# Predicted effects of antibody mutations at a glutaredoxin helix surface

## The covered surface

The antibody covers a mostly helical face of its target, the glutaredoxin from Atlauavirus. Nonpolar side chains form the middle of this face, lysines and an aspartate lie around them, and a loop borders one side. Glutaredoxins are small proteins that carry out thiol-disulfide exchange. All structures and binding effects reported here are computed predictions, and none has been measured.

Target glutaredoxin sequence: MYTLYSKLNCSHCKAIENVFDLKNIPYTKKTLGLDFTKVEFMEQFGRTTFPRVVSNEGVVLGGASETVKILKEQGIL

Starting antibody, variable domains: VH: EVQLVQSGAELKKPGESLKISCKASGYTSDKALNVWVRQMPGEGLEWMGSILQEFDVGRYSLSFEGRVTFSVDKSTTTAYLQWSSLKVSDSAIYYCARQVYDNDDVETTHPWGQGTLVTVSS VL: DIVMTQSPSSLSASVGDRVTITCRASQSIGDKLNWYQQKPGKAPKVLIYAASKLQSGIPSRFSGSGSGSHFTLTISSLQPEDFATYYCQEFSLSSDHTFGQGTKVEIK

Predicted starting complex, target first:
């Protein structure tokens, strides 16, 4: 179970959602302004961009491209 | 708009390998789902699997997993369907189709290729 | 696995008839359903996408309705060029993009 930190109108967020959906990888989506604030995001991840993907163990995988790379290396994709 | 042009008909023997192509031309997006569909002679349409062009990530139907490989070449906007070892039962028409998912929740264009006839006979 | 069941499997109709084809999904698929027309020796052609949206260039006598698990394709006045086989397809990324078995519309 992964957690996807996203925002509205985010093409990279949609890209990783499509990967998770296609591969039936379970995830929870959190949306800026609905599920967390920008301050909370910066406190958790620092100054960075959307999306952020976090594993069930709390490991930050990164954005869309970094997450895909890691999950391919792990044989999950 | 977008047109999909598939490689030509193939006549093969059992056990041979084969790679067929589906090239997108005209206006295109690199944010697309490339879909492969089989139609056996006189039969309906059967989803084989799909591959996301942006990340080269695919999912195969259970019937085709381990039997075929999908791939994409982003620089030429070409999708490929490949067998390592053909069977007579692979004789069919193979279609490619494309669904675009860039920033939209709903795709509005579904071009299909013209089909590639594959005949596998002893 | 989502099973798509079309009915009828075939029908005979005359030019000018109103034709209705149904498609049932074994699970709710929202509006993630396309309708295709296929003539012999030709690639399938999209008629309706997202359950009810008419594809550009398709005549307005074609319409789609439904959501969830029950969908309908309607041809309000059958024309000579409409004799073909029609397929529904669910296309959610998380599913197998399953086609219905097809409905053959023949001239009476």
């Amino acid at each position: 179970m992964y957690t996807l930190y996203s925002k509205l109108n985010c093409s990279h967020c949609k890209a990783i959602e499509n990967v998770f959906d296609l591969k039936n990888i379970p995830y929870t989506k959190k949306t800026l302004g609905l599920d967390f604030t920008k301050v909370e995001f910066m406190e958790q991840f620092g100054r960075t961009t959307f999306p952020r993907v976090v594993s069930n163990e709390g490991v930050v995988l990164g954005g869309a491209s970094e997450t895909v790379k890691i999950l391919k290396e792990q044989g999950i994709l | 708009e977008v047109q999909l042009v598939q490689s030509g008909a193939e006549l093969k023997k059992p056990g041979e390998s084969l790679k067929i192509s589906c090239k997108a031309s005209g206006y295109t997006s690199d944010k697309a789902l490339n879909v492969w569909v089989r139609q056996m002679p006189g039969e309906g349409l059967e989803w084989m699997g799909s591959i996301l062009q942006e990340f080269d990530v695919g999912r195969y139907s259970l019937s085709f997993e381990g039997r075929v490989t999908f791939s994409v070449d982003k620089s030429t906007t070409t999708a490929y369907l490949q067998w390592s070892s053909l069977k007579v039962s692979d004789s069919a028409i193979y279609y490619c189709a494309r669904q675009v998912y860039d920033n939209d929740d709903v795709e509005t264009t579904h071009p299909w290729g013209q089909g590639t006839l594959v005949t596998v006979s002893s | 696995d989502i099973v798509m069941t079309q009915s009828p499997s075939s029908l005979s109709a005359s030019v000018g008839d109103r034709v209705t084809i149904t498609c049932r999904a074994s699970q709710s698929i929202g509006d993630k359903l396309n309708w295709y027309q296929q003539k012999p020796g030709k690639a399938p052609k999209v008629l309706i996408y997202a359950a009810s949206k008419l594809q550009s260039g398709i005549p307005s006598r074609f319409s789609g309705s439904g959501s969830g698990s029950h969908f309908t394709l309607t041809i309000s006045s059958l024309q000579p060029e409409d004799f073909a086989t029609y397929y529904c397809q669910e296309f959610s990324l998380s599913s197998d993009h399953t086609f219905g078995q097809g409905t053959k519309v023949e001239i009476k």

Numbering runs sequentially along each chain as shown, and does not follow an antibody numbering scheme.

In the starting model, one target helix supplies Ala15, Asn18, Val19, Asp21, Leu22 and Lys23, and the loop after it supplies Asn24. A second helical stretch supplies Ala64, Val68 and Lys72. Heavy-chain Leu33, Leu52 and Arg59 meet target Leu22, while heavy-chain Phe55 lies between the two helical stretches. Heavy-chain Tyr101 touches target Asn18. From the light chain, Leu93 reaches target Asn18, Asp21 and Leu22, and Ser94 makes a backbone hydrogen bond to target Asn24. This antibody is the first parent; each mutant is compared with the best design at that point.

## Heavy-chain CDR-H3 and CDR-H2 along the first helix

The first mutant carries heavy-chain Asp102Gly, in CDR-H3. Predicted binding is unchanged, and the parent is kept. Asp102 has no steady contact with the target, and neither does Gly102. Removing the whole side chain therefore probably takes nothing from the interface.

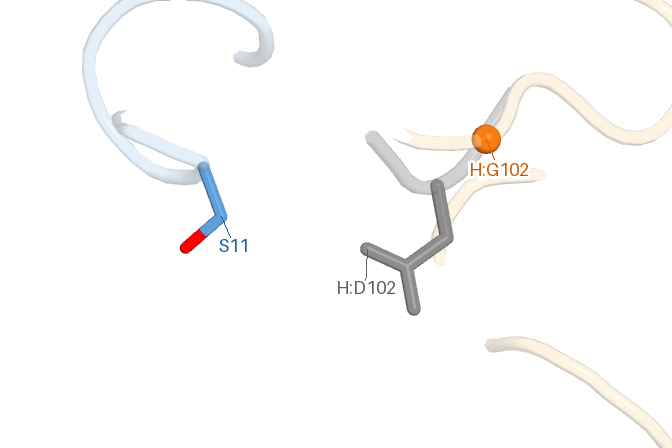
Heavy-chain Asp102Gly near target Ser11, with the old side chain in gray, the new one in orange and the target's residues in blue. Throughout, dashed lines are the polar contacts of just the one model drawn; only those that persist from model to model count as bonds in the text.

The next mutant carries heavy-chain Leu52Arg, in CDR-H2. Predicted binding is greatly reduced, so the parent stays. Leu52 nestles against target Asn18, Val19 and Leu22. The model cannot place the arginine mutant reliably, so its new contacts cannot be read. A likely reason is that a long, charged side chain suits this largely nonpolar spot poorly.

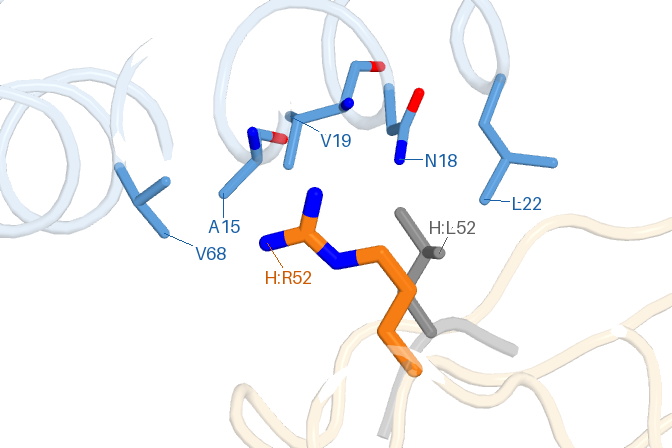
Heavy-chain Leu52Arg, laid onto the earlier design's pose, with target Ala15, Asn18, Val19, Leu22 and Val68.

Heavy-chain Asp102Ser returns to the CDR-H3 position already changed to glycine. The mutant is expected to bind about as well as the parent, which remains in place. Like aspartate and glycine, serine makes no steady contact with the target here. The position appears to lie outside the working interface.

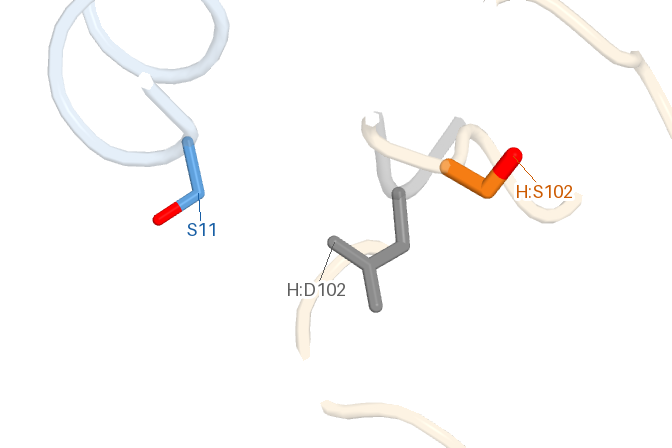
Heavy-chain Asp102Ser near target Ser11.

Heavy-chain Leu52Trp puts a large aromatic side chain at the CDR-H2 position tested above with arginine. The mutant is expected to be a much weaker binder, and the parent is retained. Leucine's contacts with target Asn18, Val19 and Leu22 are again the ones at stake, and again the mutant has no dependable modelled placement. Tryptophan is nonpolar, so charge cannot be the whole explanation at this position; its bulk is probably too great for the space leucine fills.

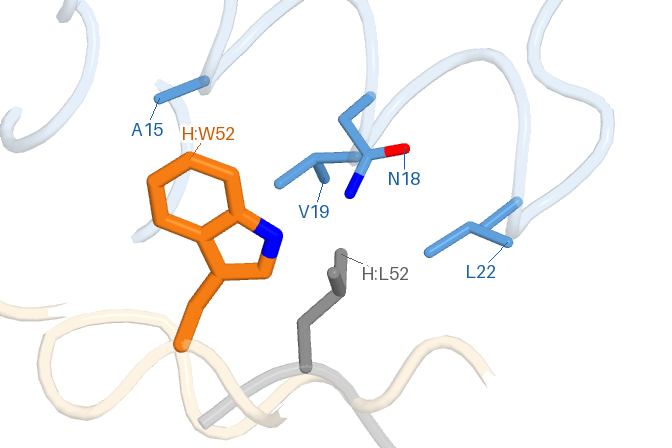
Heavy-chain Leu52Trp with target Ala15, Asn18, Val19 and Leu22.

Heavy-chain Asp105Glu lengthens an acidic side chain in CDR-H3. Predicted binding is unchanged, and the parent carries on. Neither acid has a steady contact with the target. Elsewhere in the mutant, heavy-chain Tyr101 loses its contact with target Asn18, yet the prediction does not shift, which suggests that the tyrosine's contact contributes little.

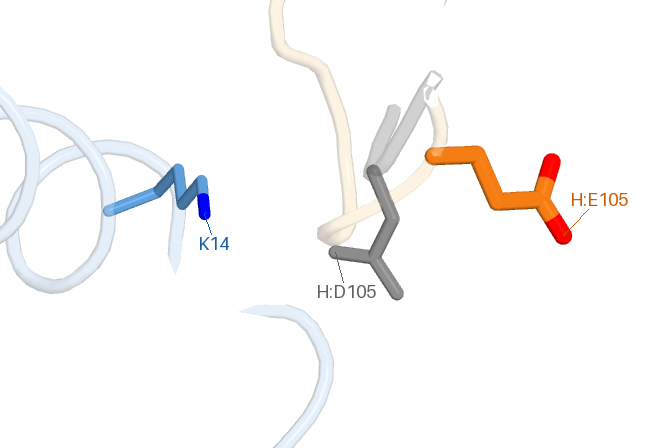
Heavy-chain Asp105Glu near target Lys14.

## Around target Leu22 and Lys23

The next mutant combines heavy-chain Arg59Trp, in CDR-H2, with light-chain Leu93Gln, in CDR-L3. Together they are predicted to diminish binding severely, and the parent stays. Arg59 lies against target Leu22 and its side chain hydrogen-bonds to that residue's backbone. Light-chain Leu93 covers target Asn18, Asp21 and Leu22. The double mutant lacks a trustworthy pose. Tryptophan cannot replace arginine's charge, and glutamine is more polar than leucine, so either change could plausibly do harm; the pair does not show which one matters more.

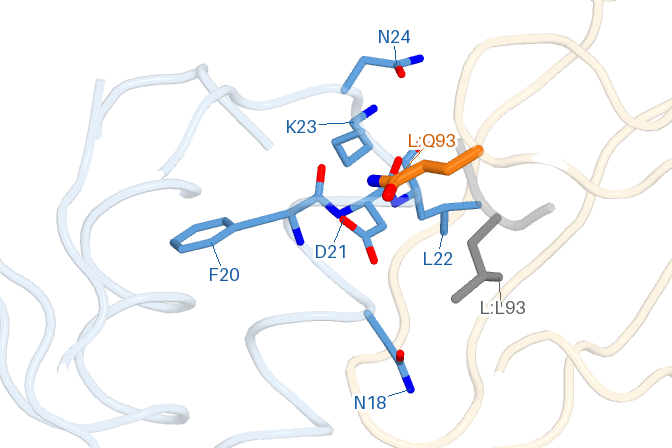
Light-chain Leu93Gln, laid onto the earlier design's pose, with target Asn18, Phe20, Asp21, Leu22, Lys23 and Asn24.

Heavy-chain Gly58Asp adds an acidic side chain in CDR-H2. The mutant is predicted to boost binding and becomes the new parent. The backbone hydrogen bond from position 58 to target Lys23 is present before and after, while heavy-chain Phe55 loses its contact with target Val19. The listed contacts therefore do not account for the gain. One possibility is a general attraction between the new negative charge and the nearby lysine, although no salt bridge is modelled.

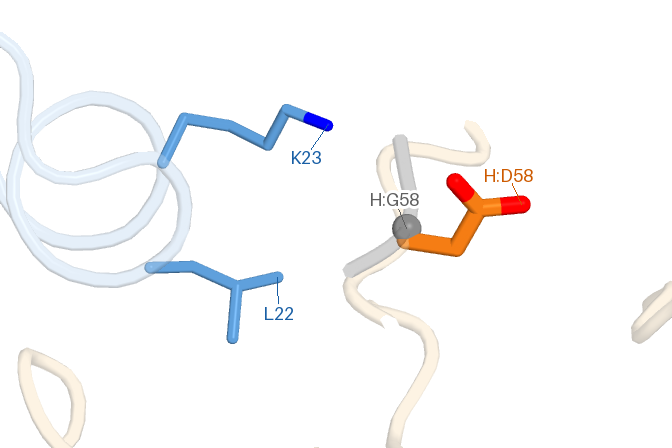
Heavy-chain Gly58Asp with target Leu22 and Lys23.

## CDR-H2 and CDR-H3 across the two helical stretches

Built on the Asp58 parent, the next mutant pairs heavy-chain Asp56Glu, in CDR-H2, with heavy-chain Tyr101Leu, in CDR-H3. Predicted binding is improved, and both mutations are carried forward. At position 56, the contact with target Lys72 is marginal with either acid. At position 101, tyrosine only grazes target Lys14 and Asn18, whereas leucine settles against Asn18 and its backbone hydrogen-bonds to the same residue. Heavy-chain Val57 also gains a contact with target Leu77. The smaller leucine may let the loop sit closer to Asn18, but the two mutations are not tested apart, so the gain belongs to the pair.

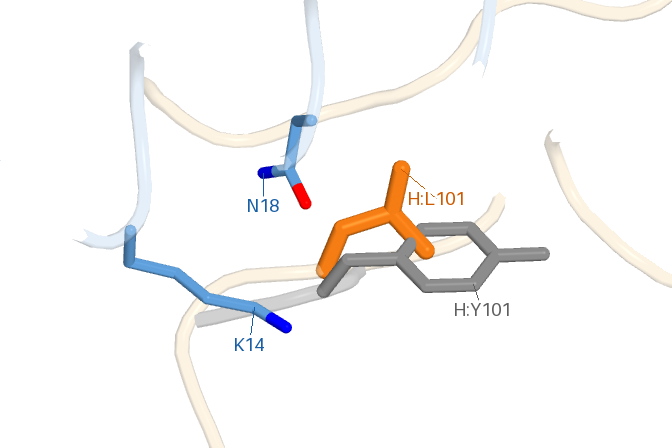
Heavy-chain Tyr101Leu with target Lys14 and Asn18.

Heavy-chain Phe55Val trims an aromatic side chain in CDR-H2. The mutant is expected to be a far weaker binder, and the parent with Asp58, Glu56 and Leu101 is kept. Phe55 spans target Ala64, Ser65 and Val68, and its backbone hydrogen-bonds to target Lys72. Valine keeps that hydrogen bond but touches only Val68, and heavy-chain Lys31 loses its contact with target Ala15. The likely cause is size: valine is too small to cover the area phenylalanine fills.

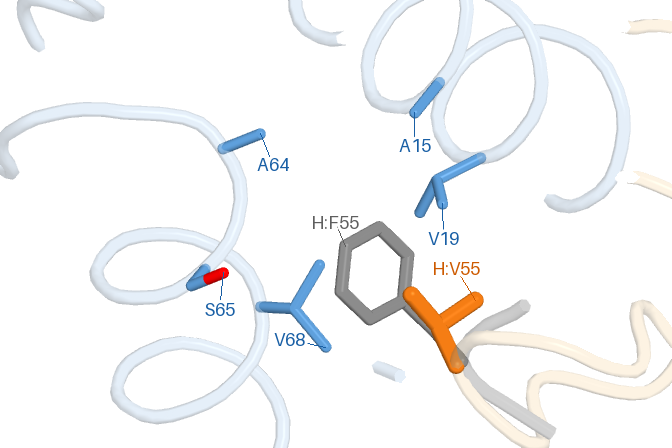
Heavy-chain Phe55Val with target Ala15, Val19, Ala64, Ser65 and Val68.

The next mutant changes two heavy-chain positions that already differ from the start, with Asp58Gln in CDR-H2 and Leu101Gly in CDR-H3. Predicted binding is greatly reduced, and the parent keeps Asp58 and Leu101. In that parent, Asp58 has its backbone hydrogen bond to target Lys23, and Leu101 both touches and hydrogen-bonds to target Asn18. The mutant's pose is too uncertain to show what replaces these contacts. Glutamine lacks aspartate's charge and glycine lacks leucine's side chain, so both losses are plausible contributors, but their shares cannot be separated.

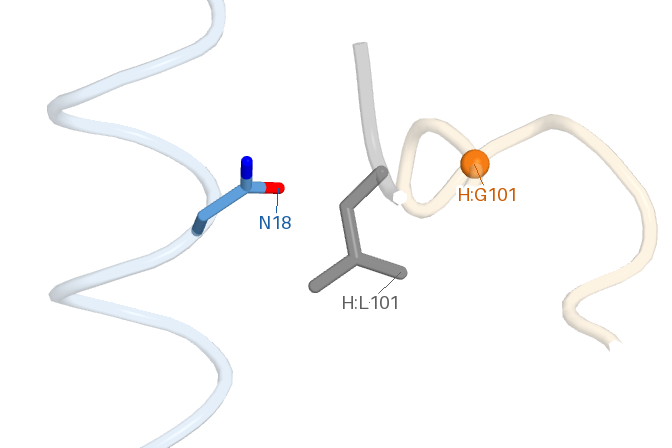
Heavy-chain Leu101Gly, laid onto the earlier design's pose, with target Asn18.

## Light-chain CDR-L3 beside target Asp21 and Asn24

Light-chain Ser94Arg replaces a small polar side chain in CDR-L3 with a long, positively charged one. The mutant is predicted to boost binding and becomes the parent. In the previous parent, Ser94 only rests against target Asp21. Arg94 keeps that contact and adds a salt bridge to Asp21, touches and hydrogen-bonds to target Asn24, and hydrogen-bonds to the backbone of target Ile25. Heavy-chain Val57 loses target Leu77 at the same time. Opposite charges and greater reach offer a natural explanation for the gain.

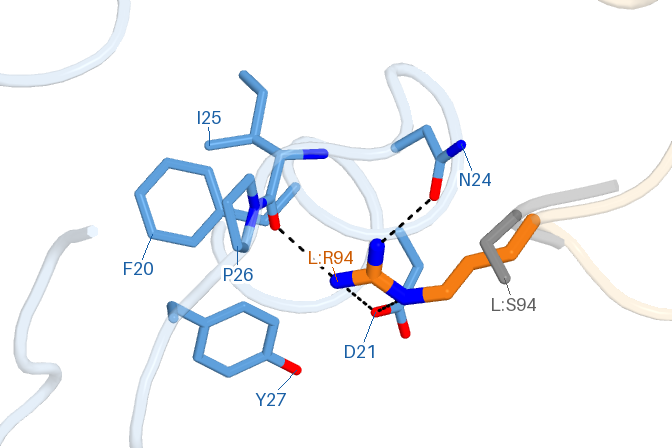
Light-chain Ser94Arg with target Phe20, Asp21, Asn24, Ile25, Pro26 and Tyr27.

## Heavy-chain loops near target Lys14 and Ala15

Heavy-chain Asn103Ser shortens a polar side chain in CDR-H3. Predicted binding is unchanged, and the parent with Arg94 stays. Asn103 sits against target Lys14, and serine leaves only a faint touch there. The contact seems to be worth little in the prediction.

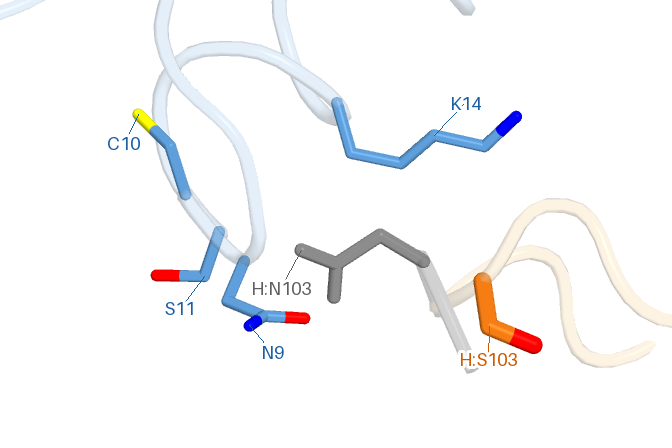
Heavy-chain Asn103Ser with target Asn9, Cys10, Ser11 and Lys14.

Heavy-chain Asn103Gln instead lengthens the side chain at the same position. This mutant, too, is expected to match the parent, which is retained. Glutamine makes no more than slight contact with target Lys14, while heavy-chain Val57 regains target Leu77. With both a shorter and a longer polar side chain tolerated, close contact at this position appears dispensable.

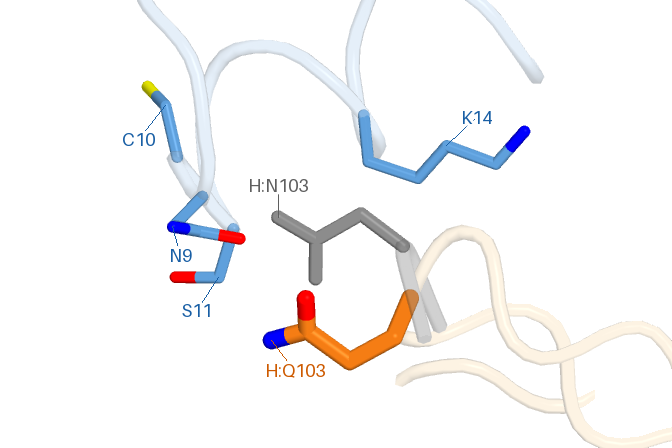
Heavy-chain Asn103Gln with target Asn9, Cys10, Ser11 and Lys14.

The next mutant joins heavy-chain Lys31Arg, in CDR-H1, to light-chain Ser92Ile, in CDR-L3. Predicted binding is unchanged, and neither mutation is carried forward. Lysine and arginine, both positively charged, make the same contacts with target Ser11 and Ala15. Position 92 has no steady target contact with either side chain. The mutant also gains a heavy-chain Val57 contact with target Leu77 and a salt bridge between heavy-chain Asp104 and target Lys14, and the contacts do not explain why these additions bring no net benefit.

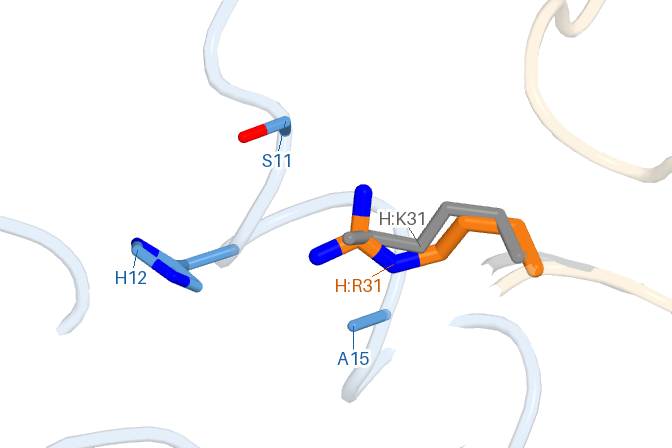
Heavy-chain Lys31Arg with target Ser11, His12 and Ala15.

## Leucines facing target Leu22

Heavy-chain Leu33Asn, in CDR-H1, is combined with light-chain Leu93Pro, in CDR-L3. The double mutant is expected to be a much weaker binder, and the parent stays. Leu33 lies against target Leu22, but Asn33 has no steady contact. Leu93 covers target Asn18, Asp21 and Leu22, while Pro93 keeps only Asp21. Heavy-chain Leu101 also loses its backbone hydrogen bond to Asn18. Less nonpolar cover over Leu22 is a likely cause, though the effect cannot be assigned to one mutation.

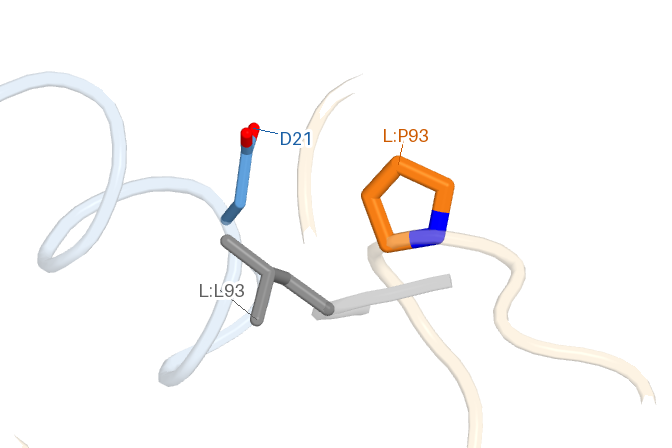
Light-chain Leu93Pro with target Asp21, the old binder being laid onto the new pose.

Heavy-chain Leu52Asp places a shorter, charged side chain at the CDR-H2 position earlier given arginine and tryptophan. Predicted binding is greatly reduced, and the parent is unchanged. Leucine's contacts with target Asn18, Val19 and Leu22 shrink to a slight touch on Leu22. An acidic group is probably a poor substitute for a nonpolar one against Val19 and Leu22.

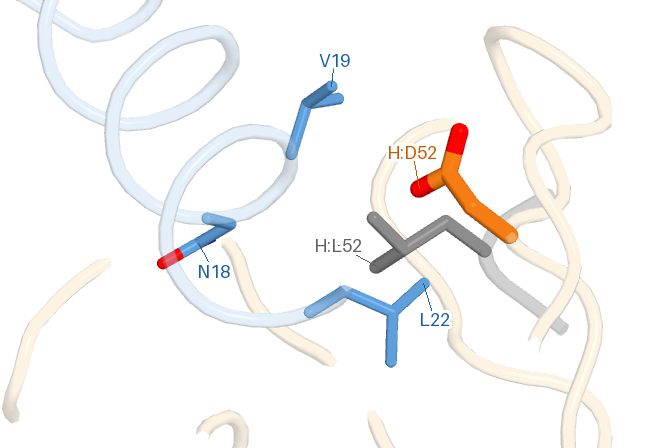
Heavy-chain Leu52Asp with target Asn18, Val19 and Leu22.

## The final complex

The best design overall is the parent that carries heavy-chain Asp56Glu, Gly58Asp and Tyr101Leu with light-chain Ser94Arg. It is predicted to bind far better than the starting antibody, and its modelled interface is confident.

Final antibody, variable domains: VH: EVQLVQSGAELKKPGESLKISCKASGYTSDKALNVWVRQMPGEGLEWMGSILQEFEVDRYSLSFEGRVTFSVDKSTTTAYLQWSSLKVSDSAIYYCARQVLDNDDVETTHPWGQGTLVTVSS VL: DIVMTQSPSSLSASVGDRVTITCRASQSIGDKLNWYQQKPGKAPKVLIYAASKLQSGIPSRFSGSGSGSHFTLTISSLQPEDFATYYCQEFSLRSDHTFGQGTKVEIK

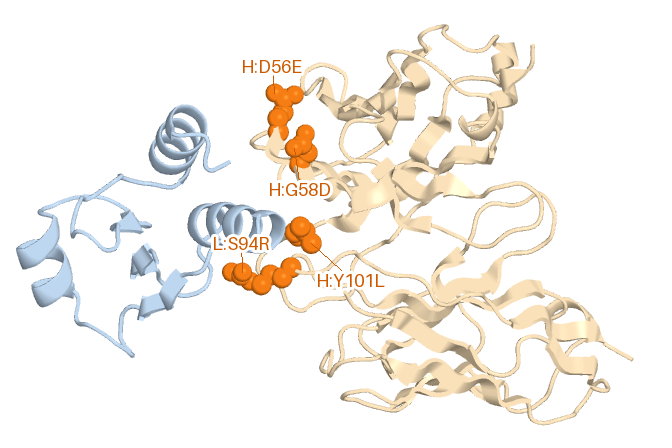
The whole final complex, with the target in pale blue, the binder in pale orange and the side chains that differ from the start as orange spheres.

## What this target wants from a binder

The predictions favor a nonpolar core over target Asn18, Val19 and Leu22. Heavy-chain Leu52 is its clearest element: arginine, tryptophan and aspartate each weaken predicted binding greatly, so the site seems to want a nonpolar side chain of moderate size. Heavy-chain Leu33 and light-chain Leu93 add to this cover. Polar or proline replacements are best avoided there, with the caution that both leucines are tested only in double mutants.

Against target Ala64, Ser65 and Val68, the predictions favor the broad aromatic side chain of heavy-chain Phe55 over the smaller valine. Heavy-chain Arg59 is worth keeping for its side-chain hydrogen bond to the backbone of Leu22, although its only replacement is tested alongside a change at Leu93.

At the edge, charge should complement the target. A long, positive side chain at light-chain position 94 suits Asp21 and Asn24, and an acid at heavy-chain position 58 is favored near Lys23, for reasons the contacts leave open. Leucine at heavy-chain position 101 looks suitable beside Asn18, but its benefit is never separated from that of Glu56.

Heavy-chain positions 102, 103 and 105 tolerate the changes tried, so they offer freedom more than predicted gain. An added contact is no guarantee of improvement either, as the Asp104 salt bridge to Lys14 shows.